Engineer: The target is a lipoyl-binding domain-containing protein from Alphaproteobacteria, and the sequence may be one domain of a longer protein. The binder is an antibody Fv, a heavy-chain and a light-chain variable domain, each numbered sequentially from its first residue.

Target: MTPIVVPEGLWEDGEDAVLSSWLYGEGDAVAEGSVVAEVMVGKTSYEMTAPAAGSLRIAVSEEAEVAGGTVIGHIA

Starting antibody: VH: EVQLVESGGGLVQPGGSLRLSCAASGFTLSDYDMDWVRQAPGKGLEWVADVVRGGGLEIYNQRFKGRFTLSVDRSKNTLYLQMNSLRAEDTAVYYCARSDDSEPGLIYWGQGTLVTVSS VL: DIQMTQSPSSLSASVGDRVTITCKASQDILDFLAWYQQKPGKAPKLLIYSATSLETGVPSRFSGSGSGTDFTLTISSLQPEDFATYYCQQLLTIPFTFGQGTKVEIK

Backbone model:
């Protein structure tokens, strides 16, 4: 099972970052490289992609605060 | 046959460094998530770090970040754990392990390599 | 960090006994839980993944149940080869913490 990790260095440390939406649901099949979630920092949206093909397992709910290095879900 | 073989353990003084190796055979190492897990003598298991498949991302137990570093040599199909600034509490058997595509747990384990940090 | 607390720390049982081991998480981990068996001098062996799913090749006398914070590993009829230490592990978020272990000994 492969973790989906928010990349380090996309925004400055200390900025408020929120997982704004999941584009797939728990258990949904996703392909490698599919955009599965969006993270909002101020007015900027960053796309989170699946590192592998498989079934999505959600670890962080929408509206939760995140940072670089946060595991937001898994591909099973 | 999937096999993992750890090496590079031994006796080292506090403050010293060691590099552990995990040689993989029967599969391409970068196709799977790879982990290091340690176990102090007579104690339980402790997760150390993971290299996410594809080899571009390393995640660490924060208590080891800054002292322990993962790297992969794709030409040798080998995962490394560089351990610096070693302390007595780092004395443990170090296992490398692999997950599978469809299962969240660690299915394949090496035999472990013993690191002893002592004066 | 998510704390994983196993109960009991050790137990003694006879061949044929039903054995239950519990694992409690300090916060909700959904079903992101694995169970391992470890014999002295050997690496751990995966038994159960996703709280309830039996790993291929593991005898059907092993089963896992629970979700959220309370999980149970059950051995329906203990066999001589089942005397070992058992660990749970949460796999929801880093660090992927293990329980302290439960040692199952022959009575």
């Amino acid at each position: 099972m492969t973790p989906i990790v928010v990349p380090e260095g996309l925004w400055e440390d200390g900025e408020d970052a929120v997982l704004s939406s999941w584009l797939y649901g728990e258990g949904d099949a996703v392909a490698e490289g599919s955009v599965v979630a969006e993270v909002m920092v101020g007015k900027t949206s960053y796309e989170m992609t699946a590192p592998a093909a498989g079934s999505l397992r959600i670890a962080v709910s929408e509206e939760a605060e995140v940072a670089g290095g946060t595991v937001i879900g898994h591909i099973a | 046959e999937v096999q993992l073989v750890e090496s590079g353990g031994g006796l080292v003084q506090p403050g010293g460094s060691l590099r552990l190796s995990c040689a993989a055979s029967g599969f391409t190492l970068s196709d799977y998530d790879m982990d290091w897990v340690r176990q102090a003598p007579g104690k339980g298991l402790e997760w150390v770090a993971d290299v996410v498949r594809g080899g571009g991302l390393e995640i660490y137990n924060q208590r080891f970040k800054g002292r322990f570093t993962l790297s992969v040599d794709r030409s040798k199909n080998t995962l490394y754990l560089q351990m610096n600034s070693l302390r007595a509490e780092d004395t443990a058997v170090y296992y490398c392990a692999r997950s599978d595509d469809s299962e969240p747990g660690l299915i394949y384990w090496g035999q472990g390599t013993l690191v002893t940090v002592s004066s | 960090d998510i704390q994983m607390t196993q109960s009991p720390s050790s137990l003694s049982a006879s061949v044929g006994d039903r054995v239950t081991i519990t694992c409690k998480a300090s916060q909700d981990i959904l079903d992101f839980l694995a169970w391992y068996q470890q014999k002295p001098g050997k690496a751990p062996k995966l038994l159960i993944y996703s709280a309830t799913s039996l790993e291929t090749g593991v005898p059907s006398r092993f089963s896992g149940s629970g979700s959220g914070t309370d999980f149970t590993l059950t051995i329906s009829s203990l066999q001589p080869e089942d005397f070992a230490t058992y660990y749970c592990q949460q796999l929801l978020t880093i660090p992927f913490t293990f329980g302290q272990g439960t040692k199952v000994e022959i009575k």

Where on the target is the site?

Analyst: It combines strand residues T2, P3, V5 and H74 to A76 with loop residues M1, E8, P51 to A53, A59, V60 and G69 to V71. Most are small or greasy, with few charges. All structures and outcomes here come from a prediction model; no assay has measured any of them. The model can't place the starting antibody confidently, so its contacts can't be read yet.

Engineer: The first candidate combines light-chain F32Y in CDR-L1, S50F in CDR-L2 and I94Y in CDR-L3. The old residues have no reliable contacts. Are these mutations tolerated without loss of affinity?

Analyst: No, a loss of affinity is predicted, so the start remains the best design so far. The trio adds aromatic bulk at 50 and 94 and a hydroxyl at 32. The new pose is equally uncertain, so the contacts can't say which change matters.

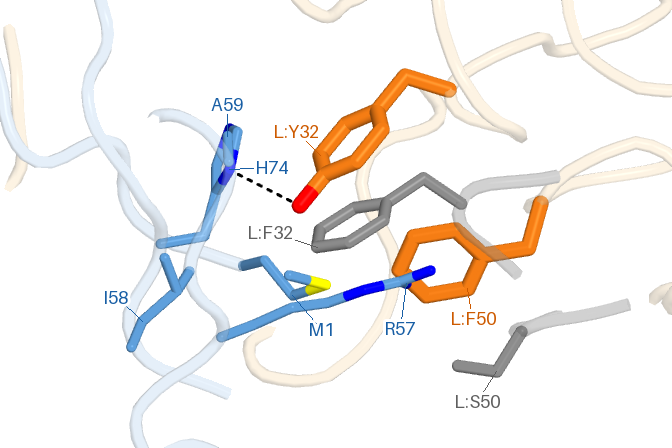
Light-chain F32Y/S50F in close-up, with old side chains gray, new ones orange and target residues M1, R57, I58, A59 and H74 blue. Each close-up shows one of several predicted models, with close polar atoms joined by dashes; only those that persist from model to model count as bonds in the text.

Engineer: Next, on the same start, heavy-chain D33L in CDR-H1 and D101M in CDR-H3 join light-chain D31W in CDR-L1. The three aspartates have no dependable contacts. How would you categorise the set?

Analyst: Affinity-reducing, by prediction, and it is set aside. Three acids give way to greasy side chains, so the binder loses negative charge and polarity. With no trustworthy pose, the harm can't be pinned on any one of them.

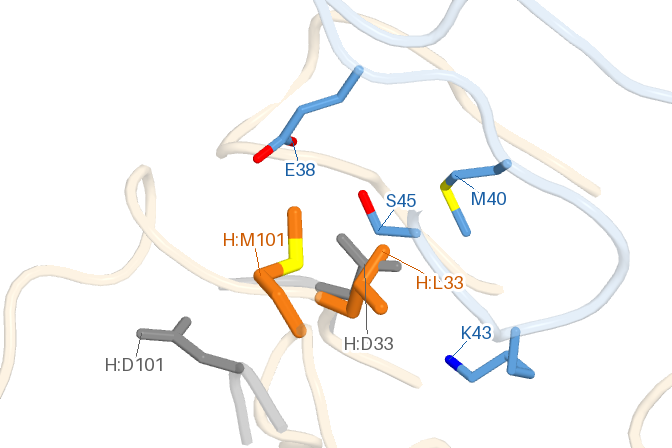
Heavy-chain D33L/D101M in close-up, the old binder laid onto the new pose, with target residues E38, M40, K43 and S45.

Engineer: Now light-chain L30Y in CDR-L1, S50G in CDR-L2 and F96Q in CDR-L3, again replacing residues whose contacts are unresolved. Would they strengthen how the binder grips the target?

Analyst: No, the grip is predicted to weaken, and the start stays in front. F96Q swaps an aromatic ring for a polar amide, while S50G removes a side chain altogether. Either could cost something, but the model offers no firm contacts to decide between them.

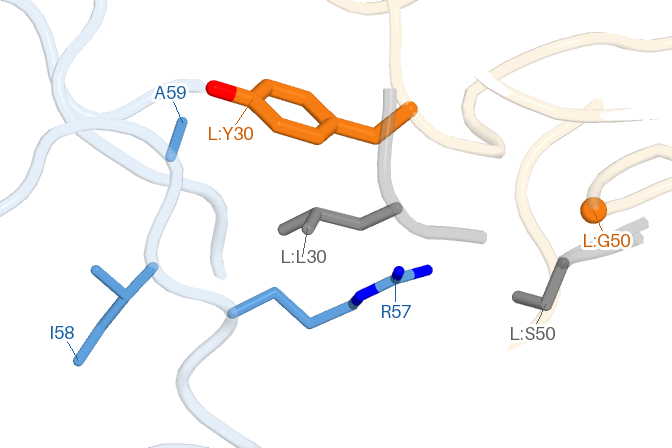
Light-chain L30Y/S50G in close-up, with target residues R57, I58 and A59.

Engineer: Heavy-chain S99R/P104H changes two CDR-H3 positions, neither with a readable contact. Does this variant bind the target more tightly than the best design so far?

Analyst: No, less tightly, according to the prediction, so it isn't carried forward. Arginine brings length and positive charge, and histidine replaces a rigid proline. The pose is too uncertain to explain the drop.

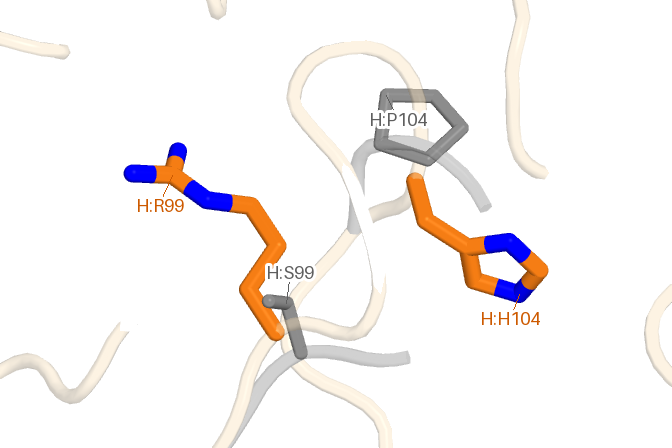
Heavy-chain P104H/S99R in close-up, the old binder laid onto the new pose, with no target residue close enough to be drawn.

Engineer: Heavy-chain D33F/S99K/D100N puts an aromatic ring in CDR-H1, and a lysine and an amide in CDR-H3. The old contacts are still unknown. Is it likely to hurt the interaction with the target?

Analyst: Yes, the prediction is that it hurts, and the start is kept. Two acids disappear and a base arrives, a sizeable shift in charge. Whether that shift is the cause remains open, as the interface is still unresolved.

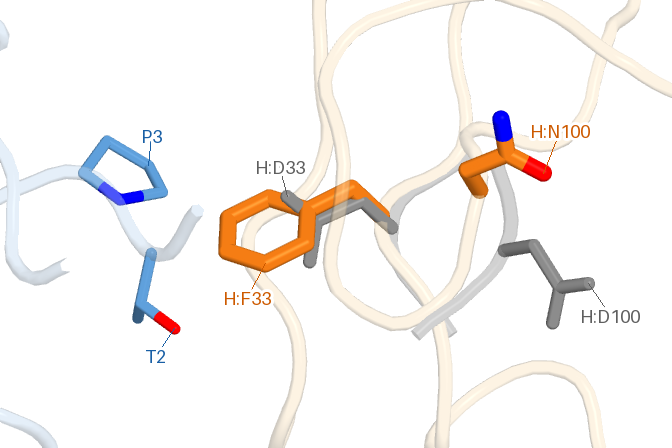
Heavy-chain D33F/D100N in close-up, the old binder laid onto the new pose, with target residues T2 and P3.

Engineer: Heavy-chain P104N in CDR-H3 comes with light-chain D31E in CDR-L1 and I94W in CDR-L3. No contacts are established for the originals. Is the combination tolerated without loss of affinity?

Analyst: No, affinity is predicted to fall, and the start stands. D31E keeps its charge and adds only length, so it is the mildest change on paper. The other two alter shape more, but nothing here separates the three.

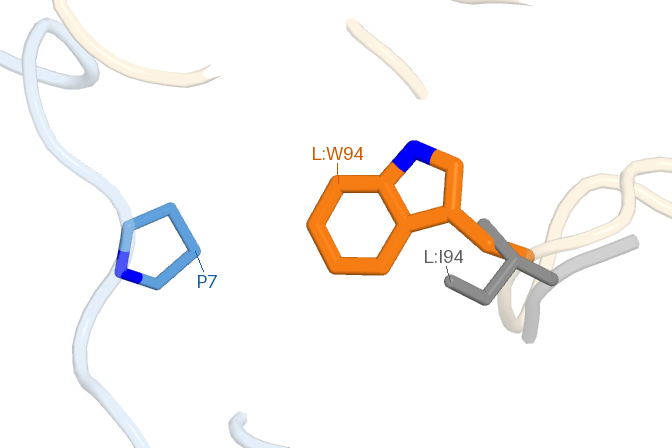
Light-chain I94W in close-up, the old binder laid onto the new pose, with target residue P7.

Engineer: A single mutation this time: light-chain T93K in CDR-L3, from a small polar side chain of unknown contacts to a long, positively charged one. Which category?

Analyst: Affinity-reducing, as modelled, so the start is retained. Because T93K is alone, the loss belongs to it. Added length and charge may suit this spot poorly, though no confident contact confirms that.

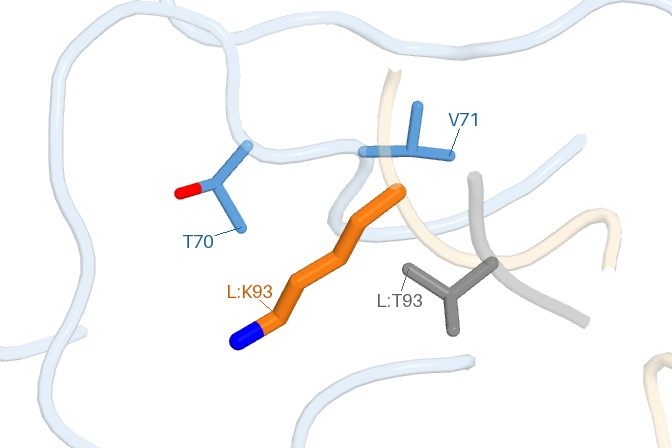
Light-chain T93K in close-up, with target residues T70 and V71.

Engineer: Heavy-chain S99F in CDR-H3 and light-chain F32Q in CDR-L1 add one aromatic ring and remove another. Neither original has a resolved contact. Would the pair strengthen the grip?

Analyst: No, the model expects a weaker one, and the pair is dropped. Phenylalanine at 99 evidently doesn't make up for whatever is lost, but the unsettled pose can't show where the loss arises.

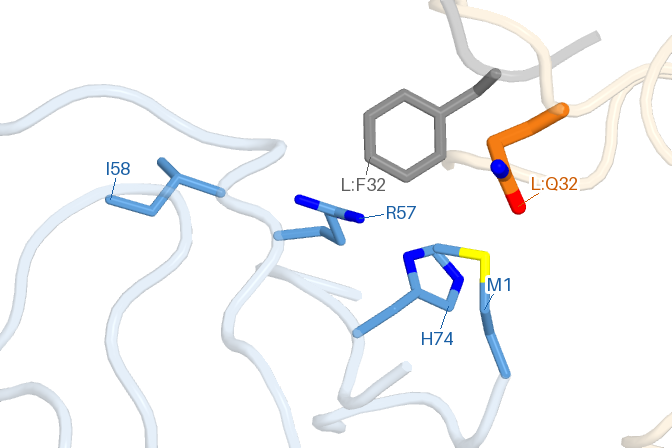
Light-chain F32Q in close-up, with target residues M1, R57, I58 and H74.

Engineer: Heavy-chain D50N/L57Q in CDR-H2 is paired with light-chain L92M in CDR-L3, all from positions with unresolved contacts. Does this variant bind more tightly than the best design so far?

Analyst: Yes, more tightly, by prediction, and it becomes the best design so far. Light-chain M92 now rests against A59, while heavy-chain Q57 only grazes V5 and P51 and N50 has no steady contact. Flexible, greasy methionine may suit small A59, but the three mutations share the credit.

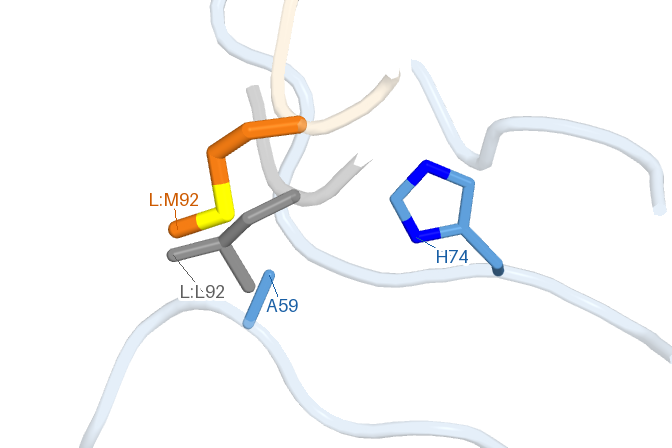
Light-chain L92M in close-up, with target residues A59 and H74.

Engineer: On that new best, heavy-chain D101L in CDR-H3 replaces an acid that makes only slight contact with A76. Is it likely to hurt the interaction?

Analyst: No, binding is predicted to stay about the same, so the mutation isn't carried forward. L101 gains a hydrogen bond between its backbone and that of M1. That extra bond brings no clear benefit overall, and the contacts don't say why.

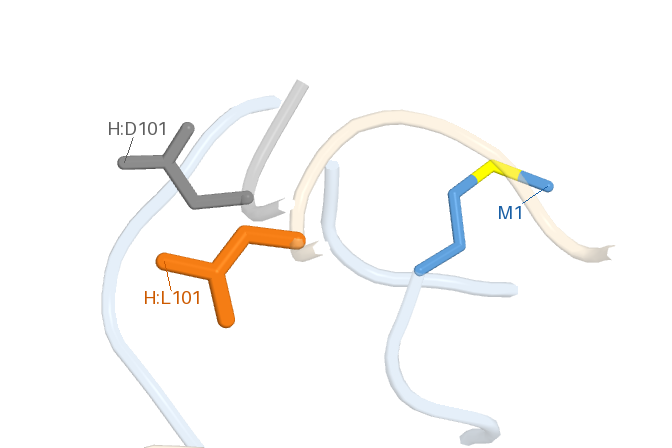
Heavy-chain D101L in close-up, with target residue M1.

Engineer: Heavy-chain D101L returns, now with light-chain L91Y in CDR-L3. D101 still has its slight contact with A76, and the backbone of L91 hydrogen-bonds to H74. Is the pair tolerated without loss of affinity?

Analyst: Yes, and predicted affinity improves by a large margin, making this the best design so far. The L101 backbone bonds to M1, and Y91 lightly touches V71. Elsewhere, the backbones of heavy-chain E103 and light-chain M92 bond to M1 and V71, and light-chain F32 moves from M1 and R57 onto V71. A salt bridge from light-chain D31 to R57 is lost. As D101L alone was neutral, the gain seems to need L91Y, alone or in partnership; L91Y by itself is untested.

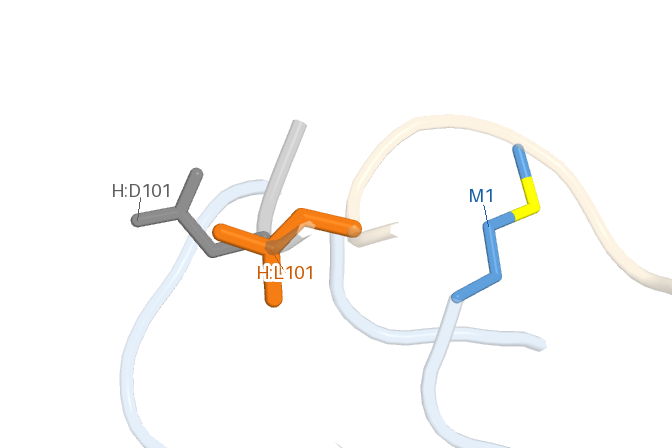
Heavy-chain D101L in close-up, with target residue M1.

Engineer: Light-chain I94R targets a CDR-L3 residue that packs against V5, E8 and G69 and forms a backbone-to-backbone hydrogen bond with G69. How do you categorise it?

Analyst: Strongly affinity-reducing, by prediction; the best design so far is unchanged. The confident pose disappears, so no new contacts can be listed. The likely reason is that a long charged side chain can't replace isoleucine's greasy packing, even with acidic E8 nearby.

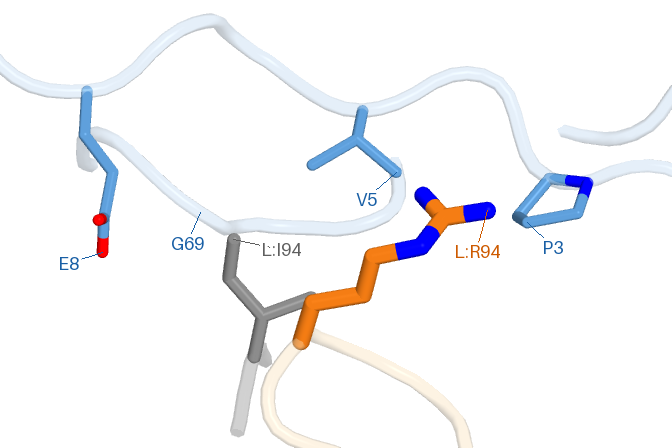
Light-chain I94R in close-up, laid onto the earlier design's pose, with target residues P3, V5, E8 and G69.

Engineer: Heavy-chain D33R/L101P with light-chain M92L touches three working contacts. D33 packs against T2 and hydrogen-bonds to it, while L101 and M92 make backbone hydrogen bonds with M1 and V71. Would this strengthen the grip?

Analyst: No, the grip is predicted to weaken greatly, and the candidate is rejected. The pose is no longer confident. Reversing the charge at D33 is one plausible cause, but the proline and the leucine can't be cleared.

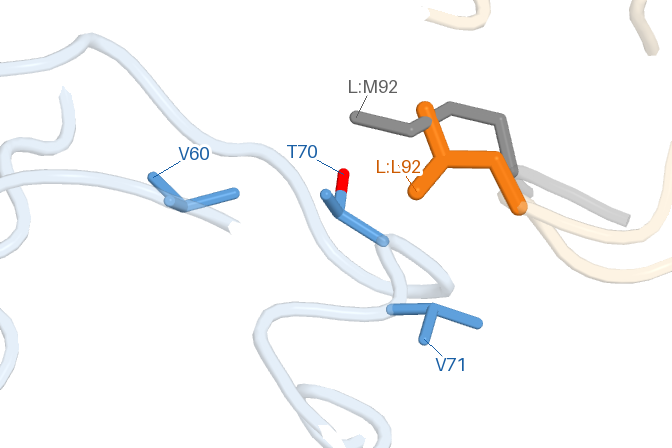
Light-chain M92L in close-up, laid onto the earlier design's pose, with target residues V60, T70 and V71.

Engineer: Heavy-chain P104L is a lone change in CDR-H3, where P104 makes only light contact with M1. Does it bind more tightly than the best design so far?

Analyst: No, less tightly, by prediction, so proline stays. L104 actually packs against both M1 and H74. More contact accompanies a worse result, which the contacts can't explain; leucine's greater flexibility is one possible cost.

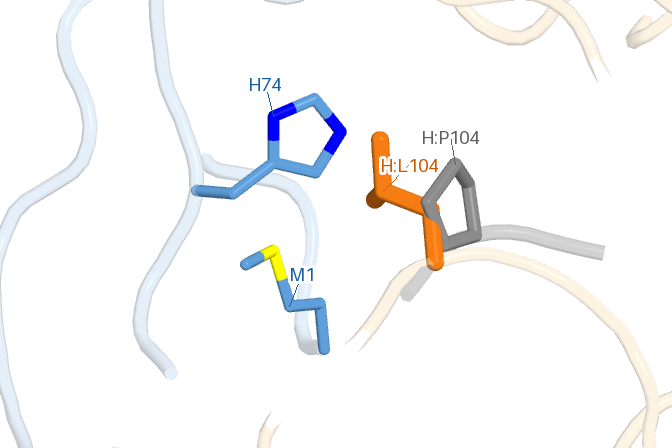
Heavy-chain P104L in close-up, with target residues M1 and H74.

Engineer: Heavy-chain N50D restores the original acid in CDR-H2. N50 has no steady contact with the target. Is the mutation likely to hurt?

Analyst: No, it is predicted to help, and it gives the new best design so far. D50 doesn't contact the target steadily either, and two contacts vanish elsewhere: the L101 backbone bond to M1 and light-chain T93's packing on G69. The benefit is therefore not visible in the contacts.

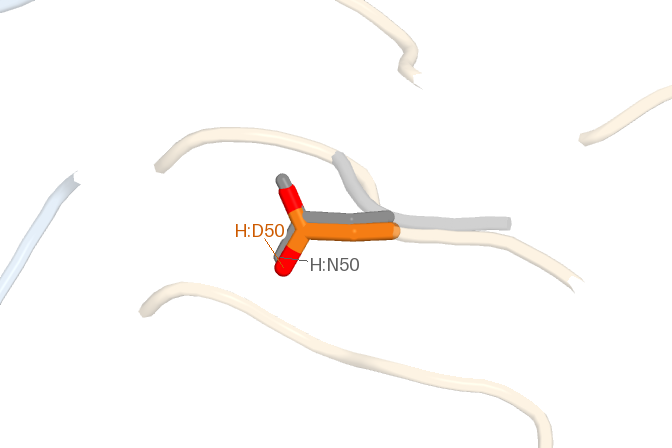
Heavy-chain N50D in close-up, with no target residue close enough to be drawn.

Engineer: Heavy-chain E103D shortens an acid in CDR-H3 whose backbone hydrogen-bonds to that of M1. Light-chain F32R replaces a CDR-L1 ring packed on A59, V71 and H74. Are both tolerated?

Analyst: No, a large loss of affinity is predicted, and neither is kept. D103 retains the backbone bond. R32 still packs on A59 and H74 and hydrogen-bonds to H74, but loses V71. Trading a greasy ring for a charged chain beside V71 probably hurts, though E103D may contribute.

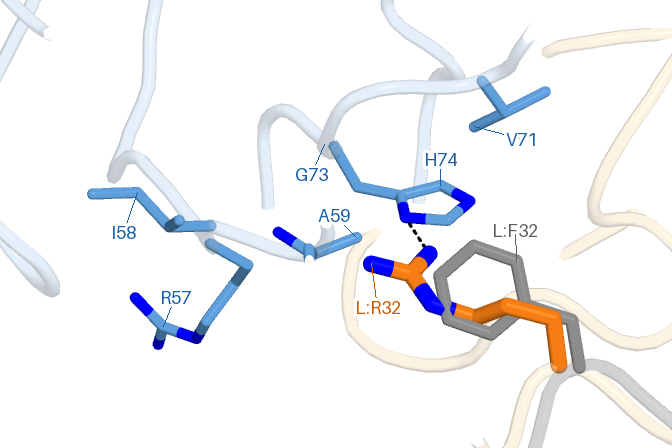
Light-chain F32R in close-up, with target residues R57, I58, A59, V71, G73 and H74.

Engineer: Heavy-chain V52Y/R53K alters CDR-H2. V52 packs on T2 and P51; R53 packs on A52, and its side chain hydrogen-bonds to T2 and to the backbone of A53. Which category?

Analyst: Strongly affinity-reducing, as predicted, so the best design so far holds. The pose shifts, neither new residue keeps a steady contact, and the E103 backbone bond to M1 goes too. Tyrosine's extra bulk may not fit where valine sat, but the pair can't be separated.

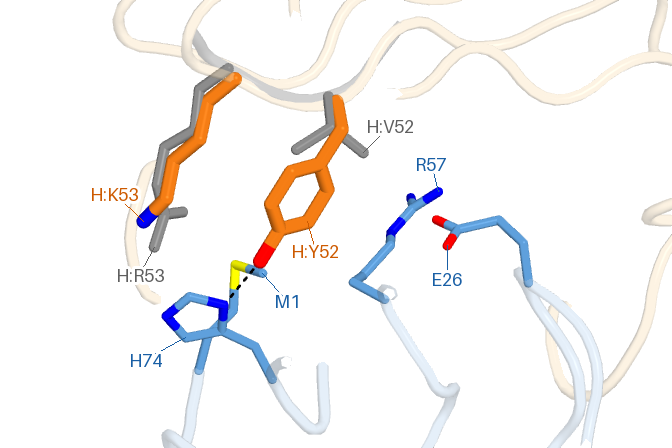
Heavy-chain V52Y/R53K in close-up, the old binder laid onto the new pose, with target residues M1, E26, R57 and H74.

Engineer: Which design is the overall best?

Analyst: The one that restored D50. Relative to the start it carries heavy-chain L57Q/D101L and light-chain L91Y/L92M, and it is predicted to bind far better, with a confident interface.

Final antibody: VH: EVQLVESGGGLVQPGGSLRLSCAASGFTLSDYDMDWVRQAPGKGLEWVADVVRGGGQEIYNQRFKGRFTLSVDRSKNTLYLQMNSLRAEDTAVYYCARSDLSEPGLIYWGQGTLVTVSS VL: DIQMTQSPSSLSASVGDRVTITCKASQDILDFLAWYQQKPGKAPKLLIYSATSLETGVPSRFSGSGSGTDFTLTISSLQPEDFATYYCQQYMTIPFTFGQGTKVEIK

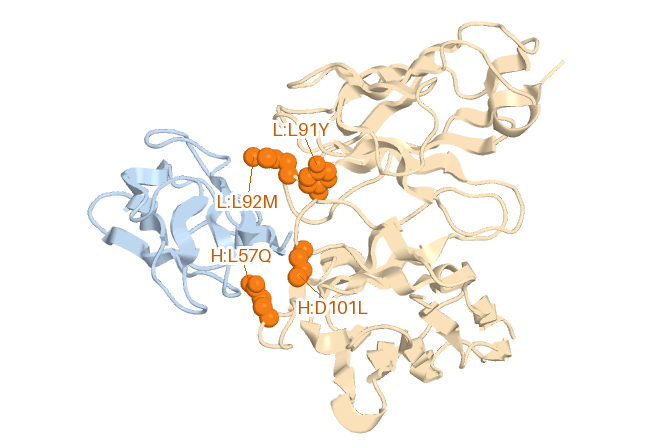
The whole final complex, with the target pale blue, the binder pale orange and side chains that differ from the start shown as orange spheres.

Engineer: What does this target want from a binder?

Analyst: On the heavy chain, the predictions favor a small acid at D33 to hydrogen-bond with T2, compact V52 against T2 and P51, and R53 reaching T2 and the A52 to A53 loop. In CDR-H3, the backbones of D100 and E103 hold M1, and P104 packs on it. Leucine at 104 is worse even alone; histidine and asparagine also did poorly, but in company. D50 is favored over asparagine in the later design despite touching nothing steadily.

On the light chain, the predictions favor greasy side chains: L30 on A59, F32 on A59, V71 and H74, I94 on E8 and G69, and F96 on V71. The backbones of M92 and I94 add hydrogen bonds to V71 and G69. Avoid arginine at 94 and lysine at 93, each harmful alone. Polar or charged replacements at 32 look risky too, though every one was tested alongside other mutations. Finally, more contact isn't always better: P104L gained packing and still ranked lower.